Interviewer: The target is a co-chaperone DjlA N-terminal domain-containing protein from Halomonadaceae, possibly just one domain of it: MSMMASLQRWINEVSDSGSVAAEPDLRLATAVLLCEVVRADYQVEEVELQLMREQLSKQFQLDGEQLDELMNLAREEAESAVDHHRFVRELRDHWGYEQRVGLVQQMWALSWSDGAKDALEEHRIRALADLLHVSHSDFVRTRMVEQNRAAAEGKERN

The starting binder is a nanobody, numbered sequentially rather than by an antibody scheme: QVQLVEYGGGSVQAGGYLRLSCVASGSFSIFSFMGWYRQAPGKERELVASINYDGSIKYADSVKGRFTISRDNAKNTVYLQMNSLKPEDTAVYYCAAQELFRGGRSYWGQGTQVTVSS

Predicted starting complex, target first:
């Protein structure tokens, strides 16, 4: 069964509310949340997309075709899903604390890759971290780690 | 489509009080940010108070201790209690909100006039 068919099955079963038939596809949930971070009021920037691809490929050991399928479906779900909260809930319920902190750090890395200059982007990452039950201290720490990395690479937030 | 509508503006004597409310309607799930900005004639729009989804609050220095922001997520409403009003608080007050999902779109209300007479 293709990865796309597997992902679509999980979406359909979770959308039926209260179903316990399938294991959640945490790859899709992760990709949807990262996609929310790369999407602003403007067009998605290619630099952010490339970094997102690198993160997902490394994290889930996906080849190019699998990665394309995941990113396409995540983009669709980020725009049109009826219950975006379910993606946060599935990660919170199935990941340990350090994995959830790692996801917040990934969000900061994306936000610095193309000048996350808007305080509103910080507000969104803060809201996602709260929904993921990541402490304020780790939210601040992960922001600082990625800001310092971006500065060292010449990618500095204005 | 999301609409923000402000209520509660008006004229009051210095030392008085007003309570603004901003009601959000339309197709949205969560706001990551809600807040109040104001713009006096000939000045730039400035943040007055904001409240994030996690409940964290920020105030402009000029209103700390006099203004209180709160939100009611069940009613999709944000409030600004303005006490000890000064003539310097005279401005158009705008509600602003940002969606958490769907790209983090921002919305502005039409504004409500607050006038404080000395």
């Amino acid at each position: 069964m293709s990865m796309m068919a597997s992902l679509q099955r999980w979406i359909n079963e979770v959308s039926d509310s209260g179903s316990v038939a399938a294991e959640p596809d945490l790859r899709l949930a992760t990709a949807v949340l990262l996609c929310e971070v790369v999407r602003a009021d403007y067009q998605v920037e290619e630099v952010e997309l490339q970094l997102m691809r690198e993160q997902l490929s490394k994290q889930f050991q996906l080849d190019g075709e699998q990665l394309d399928e995941l990113m396409n479906l995540a983009r669709e779900e980020a725009e049109s899903a009826v219950d975006h909260h379910r993606f946060v809930r599935e990660l919170r319920d199935h990941w340990g604390y350090e994995q959830r902190v790692g996801l917040v750090q990934q969000m900061w890395a994306l936000s610095w890759s193309d000048g996350a200059k808007d305080a509103l982007e910080e507000h969104r990452i803060r809201a996602l971290a709260d929904l993921l039950h990541v402490s304020h201290s780790d939210f601040v720490r992960t922001r600082m780690v990625e800001q310092n990395r971006a500065a060292a690479e010449g990618k500095e937030r204005n | 489509q999301v609409q923000l509508v402000e209520y509660g503006g008006g004229s009051v004597q210095a030392g008085g009080y007003l309570r603004l409310s901003c009601v959000a309607s339309g197709s949205f799930s969560i706001f990551s940010f809600m807040g109040w900005y104001r713009q006096a004639p000939g000045k730039e729009r400035e943040l007055v108070a904001s409240i994030n989804y996690d409940g964290s609050i920020k105030y402009a220095d000029s209103v700390k201790g006099r203004f209180t922001i709160s939100r009611d997520n069940a009613k999709n409403t944000v409030y600004l209690q303005m006490n000890s009003l000064k003539p310097e608080d005279t401005a158009v007050y705008y509600c602003a909100a940002q969606e958490l999902f769907r790209g983090g779109r921002s919305y502005w209300g039409q504004g409500t006039q607050v006038t404080v007479s000395s």

Where does it sit?

Designer: On a mostly helical surface. The binder's CDR1 and CDR2 loops mainly meet the target helix running from Leu120 to Leu131, while CDR3 reaches from there toward the target's Glu36 and His84. Nothing here has been made or measured; structures and binding effects alike are predictions.

Interviewer: Take the binder swaps S29R and D54Y.

Designer: Ser29 grazes the target's His85, while Asp54 lies against Arg126 and Asp130, forming a salt bridge with the arginine. Predicted affinity falls sharply, and the variant has no reliable pose. Removing the negative charge beside Arg126 may contribute, but the swaps cannot be separated. The starting design remains the incumbent, the best so far.

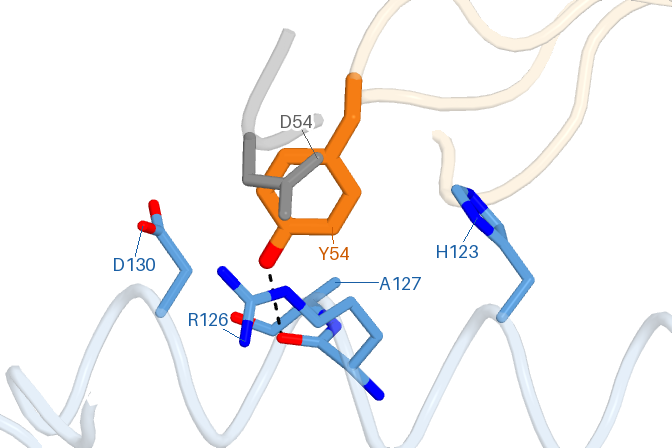
D54Y near the target's His123, Arg126, Ala127 and Asp130, with the old side chain gray, the new one orange and target residues blue. Only one of the repeated predictions is pictured each time, with dashes for its possible hydrogen bonds; the text counts only contacts that most of the models share.

Interviewer: What about S32I?

Designer: The binder's Ser32 rests on the target's Arg124. This swap is expected to enhance affinity. Isoleucine touches both His123 and Arg124, probably because its larger hydrocarbon side chain covers more of the helix. Nearby, the binder's Tyr53 gains a hydrogen bond to Asp130 but leaves Leu131, and Phe33 and Gln98 each give up a contact. The variant becomes the incumbent.

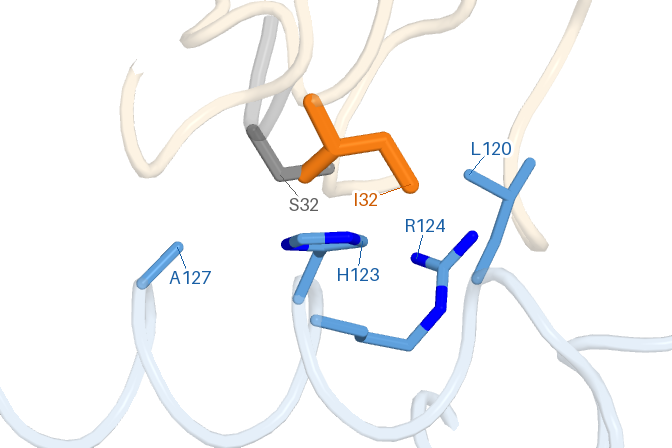
S32I beside the target's Leu120, His123, Arg124 and Ala127.

Interviewer: And Y53G with G103F?

Designer: Tyr53 lies on the target's Arg126 and Ala127 and bonds to Asp130; Gly103 makes a backbone hydrogen bond to Glu36. The result is a predicted loss. Phe103 keeps that bond and spreads over a patch including the target's Ala40, Ala78 and Glu79. However, Gly53 makes no lasting contact, and the binder's Asp54 no longer packs against Arg126. Losing the tyrosine may outweigh whatever phenylalanine adds.

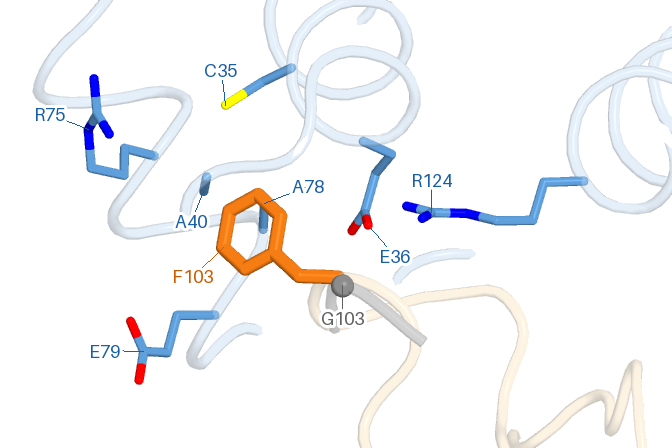
G103F among the target's Cys35, Glu36, Ala40, Arg75, Ala78 and Glu79.

Interviewer: How do F101Y and G104F fare?

Designer: Phe101 sits among the target's Glu36, His84, His85, Leu128 and Leu131, whereas Gly104 only brushes Arg124. Together they are expected to reduce affinity greatly, and the binder's placement becomes uncertain. A hydroxyl may be hard to bury near those leucines, or the added ring at 104 may crowd the loop.

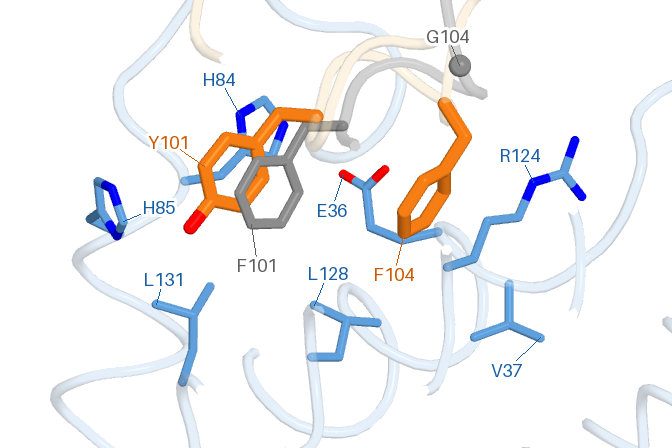
F101Y and G104F with the target's Glu36, His84, His85, Arg124 and Leu128.

Interviewer: Suppose we combine I32Q and G104E.

Designer: Ile32 covers the target's His123 and Arg124, and Gly104 is barely in reach of Arg124. Predicted affinity falls steeply, with no dependable pose to inspect. Glutamine puts a polar amide where hydrocarbon fits, and glutamate brings negative charge toward a region containing the target's Glu36 and Glu45. Either could be responsible.

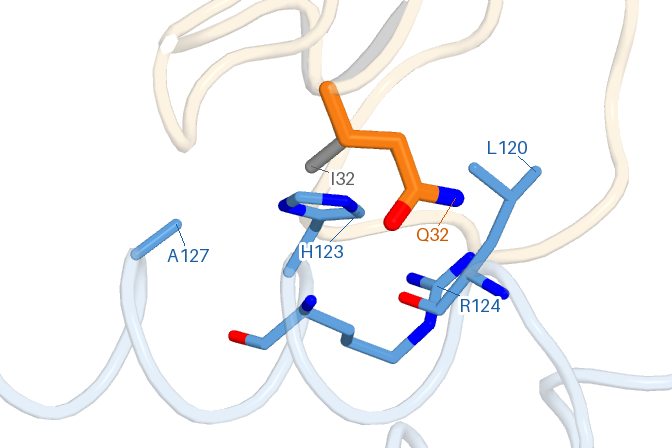
I32Q overlaid on the earlier design's pose, near the target's His123 and Arg124.

Interviewer: What happens with Y53F and L100V?

Designer: Tyr53 bonds to the target's Asp130 while resting on Arg126 and Ala127. Leu100 contacts Arg124, Ala127 and Leu128, and its backbone hydrogen-bonds to Arg124. The pair brings a large predicted loss and no trustworthy pose. Phenylalanine lacks the hydroxyl that bonds to Asp130, a plausible cost, though this variant alone cannot assign blame.

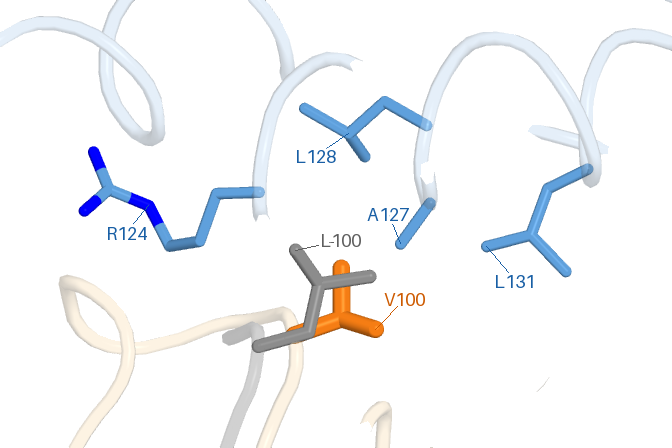
L100V beside the target's Arg124, Ala127, Leu128 and Leu131.

Interviewer: And I32T paired with L100Y?

Designer: Both old residues lean on the target's Arg124, with Ile32 also touching His123 and Leu100 reaching Ala127 and Leu128. Predicted affinity falls a long way, and the docking is unresolved. Threonine is smaller and more polar than isoleucine, while tyrosine may be too bulky for the space against the helix.

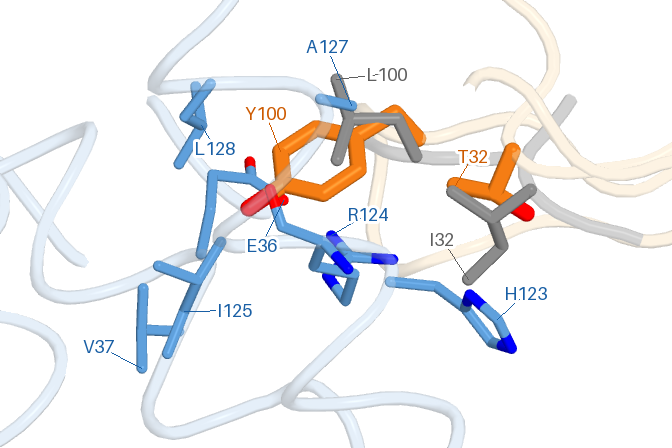
L100Y and I32T around the target's His123, Arg124, Ala127 and Leu128.

Interviewer: What do F28I and L100I do?

Designer: Phe28 rests against the target's His85, and Leu100 against Arg124, Ala127 and Leu128. These swaps are expected to reduce affinity substantially. Ile28 merely skims Val82 and His85. Ile100 keeps the backbone bond to Arg124 but no longer packs against it, and the binder's Asn52 loses its hydrogen bond to His123. The missing aromatic ring may matter, but these modest changes do not clearly explain so large a drop.

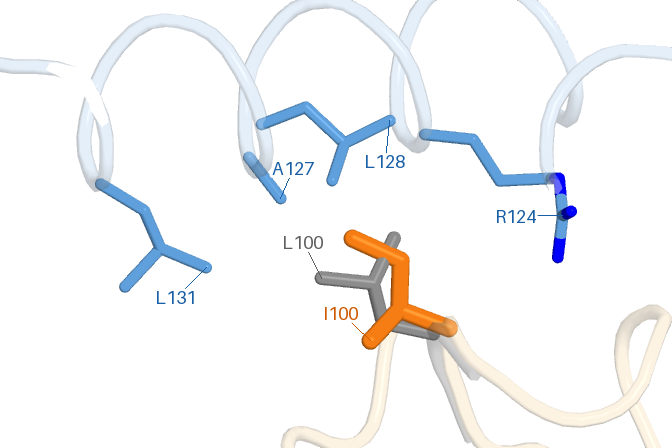
L100I near the target's Arg124, Ala127, Leu128 and Leu131.

Interviewer: How about L100V with G103A?

Designer: Leu100 has those same contacts, and Gly103 offers just its backbone bond to the target's Glu36. Predicted affinity rises. Both backbone bonds survive, and Val100 still touches Ala127 and Leu128. It stops packing on Arg124, but Ala103 now does so, perhaps compensating. The binder's Tyr53 also gains contact with His123. Neither swap earns sole credit, and both enter the incumbent. Since valine is tolerated here, Y53F looks the likelier culprit in their earlier pairing.

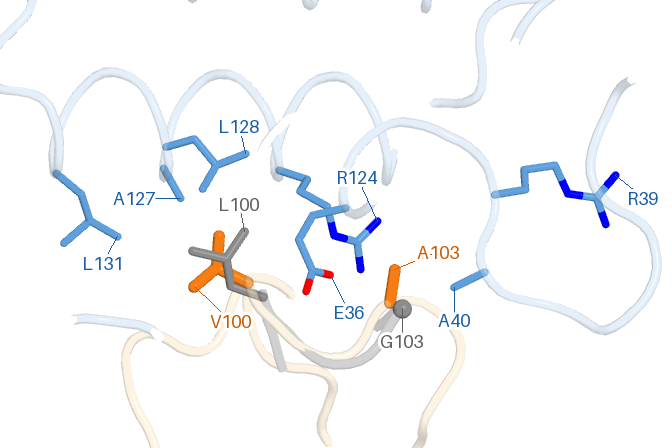
L100V and G103A with the target's Glu36, Arg124, Ala127 and Leu128.

Interviewer: What does D54A do on its own?

Designer: Asp54 touches the target's His123 and forms a salt bridge with Arg126. There is a large predicted loss, and no convincing pose emerges. With only one swap, the effect belongs to this position. The likely reason is that alanine's methyl group cannot replace a carboxylate beside the positively charged arginine.

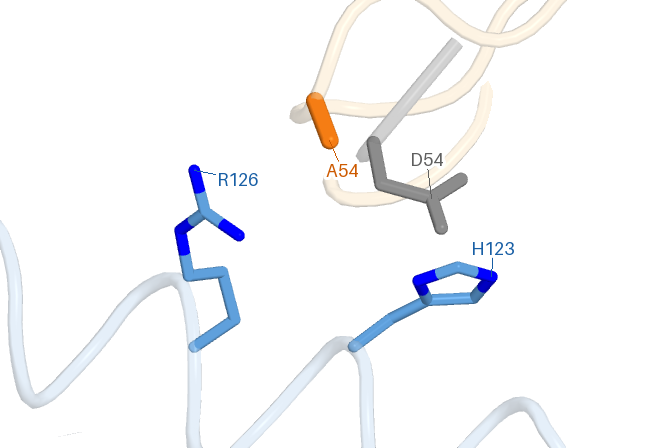
D54A beside the target's His123 and Arg126.

Interviewer: Consider I30L and I32V.

Designer: In the incumbent, Ile30 meets the target's Leu131, and Ile32 spans Leu120, His123 and Arg124. Predicted affinity falls. Leu30 retains Leu131, but Val32 no longer reaches Leu120. The binder's Tyr53 also leaves His123, and Arg102 loses a hydrogen bond to the backbone of Ala81. Valine may be one carbon too short, although the swap at 30 could contribute.

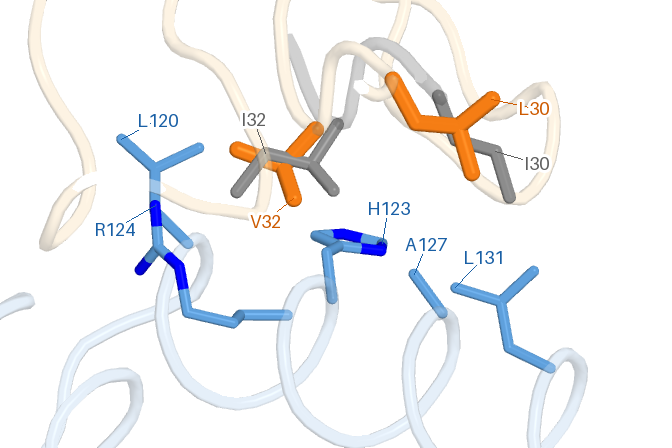
I32V and I30L along the target's Leu120, His123, Arg124 and Leu131.

Interviewer: And G104R together with R105K?

Designer: Both positions are marginal, Gly104 brushing the target's Ala40 and Arg124, and Arg105 brushing Glu79. The pair yields a predicted gain. Arg104 lies against Ala40 and forms a salt bridge with Glu45, while Lys105 holds no consistent contact. The binder's Gln98 also regains Leu120. The new charge pairing is the likeliest explanation, though it is not isolated. The incumbent takes both swaps.

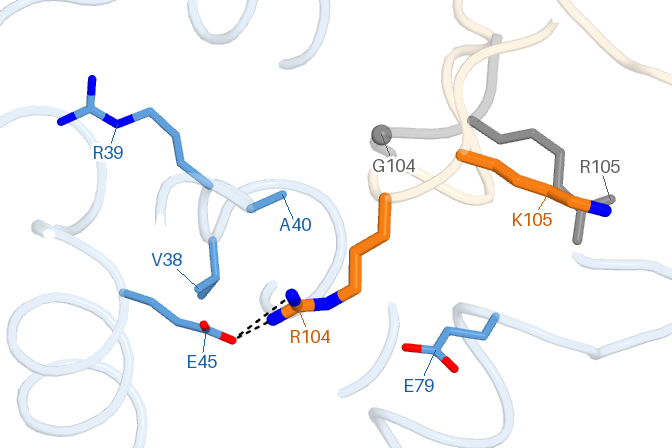
G104R and R105K near the target's Ala40, Glu45 and Glu79.

Interviewer: Where do Y53M and A103H lead?

Designer: Tyr53 covers the target's His123, Arg126 and Ala127 and bonds to Asp130. Ala103 fits against Glu36 and Arg124, with its backbone bonded to Glu36. The variant is expected to reduce affinity markedly and has no credible pose. Methionine supplies neither the ring nor the hydroxyl, which may be enough; histidine's separate effect is unknown.

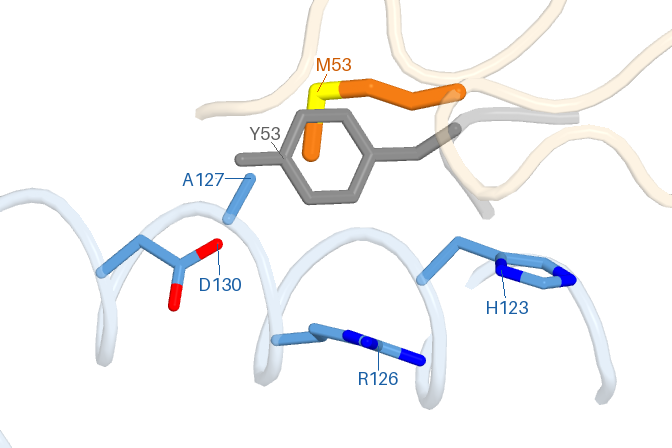
Y53M superimposed on the earlier design's pose, near the target's His123, Arg126, Ala127 and Asp130.

Interviewer: What about Y53H with R104G?

Designer: Tyr53 holds that same stretch of helix, and Arg104 engages the target's Ala40 and Glu45. Predicted affinity falls heavily. His53 preserves the Asp130 bond and touches Arg126 and Ala127, but misses His123. Gly104 forfeits the salt bridge and only grazes Arg124. Elsewhere the binder's Ile30 gains Ala127, but Gln98 leaves Leu120, Phe101 leaves His85, and Glu99 loses its backbone bond to Arg124. Keeping the Asp130 bond apparently cannot offset this wider loosening.

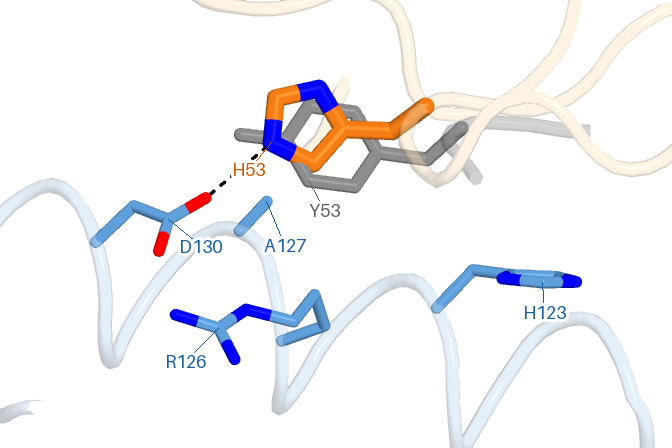
Y53H beside the target's His123, Arg126, Ala127 and Asp130.

Interviewer: Take I32T and Y53L.

Designer: The old residues share the target's His123, with Ile32 extending to Leu120 and Arg124, and Tyr53 to Arg126, Ala127 and Asp130. The predicted loss is severe, and the binding geometry is left in doubt. Threonine offers less hydrocarbon and leucine cannot bond to Asp130, so two neighbouring holds on the helix may weaken together.

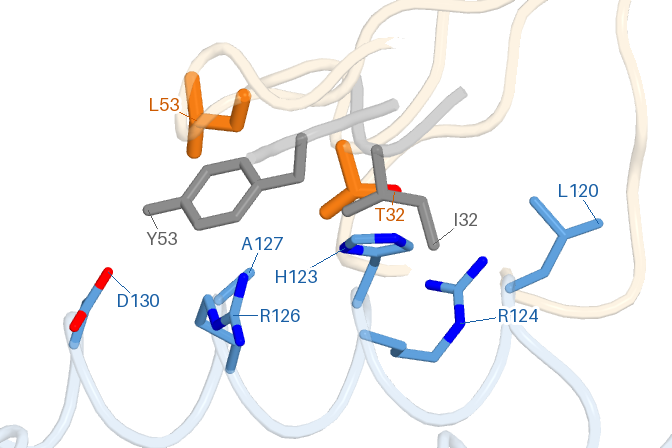
Y53L and I32T with the target's Leu120, His123, Arg124, Arg126 and Asp130.

Interviewer: How do D54S and R104P fare?

Designer: Asp54 sits against the target's His123 and Arg126, while Arg104 lies on Ala40 and pairs with Glu45. This combination is expected to reduce affinity drastically, with no well-defined pose. Each swap removes a charge that complements the target, and proline may also distort the CDR3 backbone.

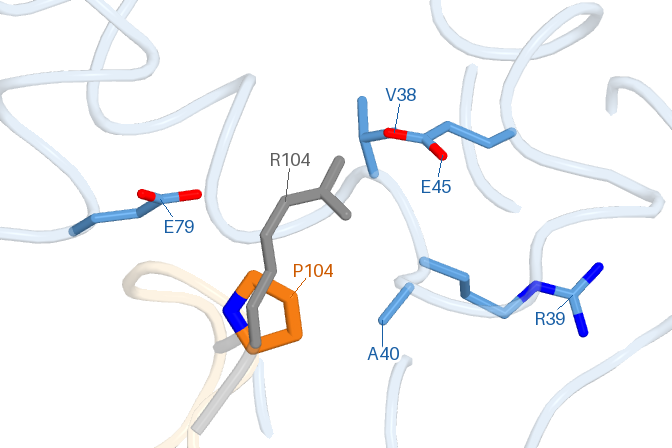
R104P placed on the earlier design's pose, near the target's Val38, Arg39, Ala40 and Glu45.

Interviewer: Which design comes out best overall?

Designer: The incumbent carrying S32I, L100V, G103A, G104R and R105K. It shows a large predicted gain over the start, and its interface is modelled with confidence. Its sequence is: QVQLVEYGGGSVQAGGYLRLSCVASGSFSIFIFMGWYRQAPGKERELVASINYDGSIKYADSVKGRFTISRDNAKNTVYLQMNSLKPEDTAVYYCAAQEVFRARKSYWGQGTQVTVSS

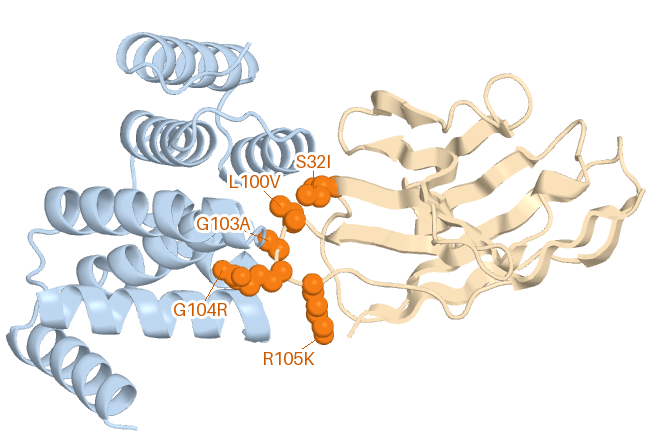
The whole final complex, with the target pale blue, the binder pale orange and side chains that differ from the start as orange spheres.

Interviewer: So what does this target want from a binder?

Designer: Along the target's Leu120 to Leu131 helix, the predictions favor isoleucine at binder position 32, tyrosine at 53 for both coverage and the Asp130 bond, and aspartate at 54 beside Arg126. The binder's Ile30 and Asn52 add contacts with Leu131 and His123.

In CDR3, they favor compact hydrophobic residues, valine at 100 together with alanine at 103. Between them, Phe101 fills the patch around the target's His84, His85, Val88, Leu128 and Leu131. Backbone bonds tie binder residues 99 and 100 to Arg124, and 102 and 103 to Glu36, while arginine at 104 reaches Glu45.

They argue against smaller or polar residues at 32, replacing Tyr53, removing the charges at 54 and 104, and adding bulk at 100 or a hydroxyl at 101. The evidence is clearest for S32I and D54A, which each appear alone; the rest is inferred from paired swaps.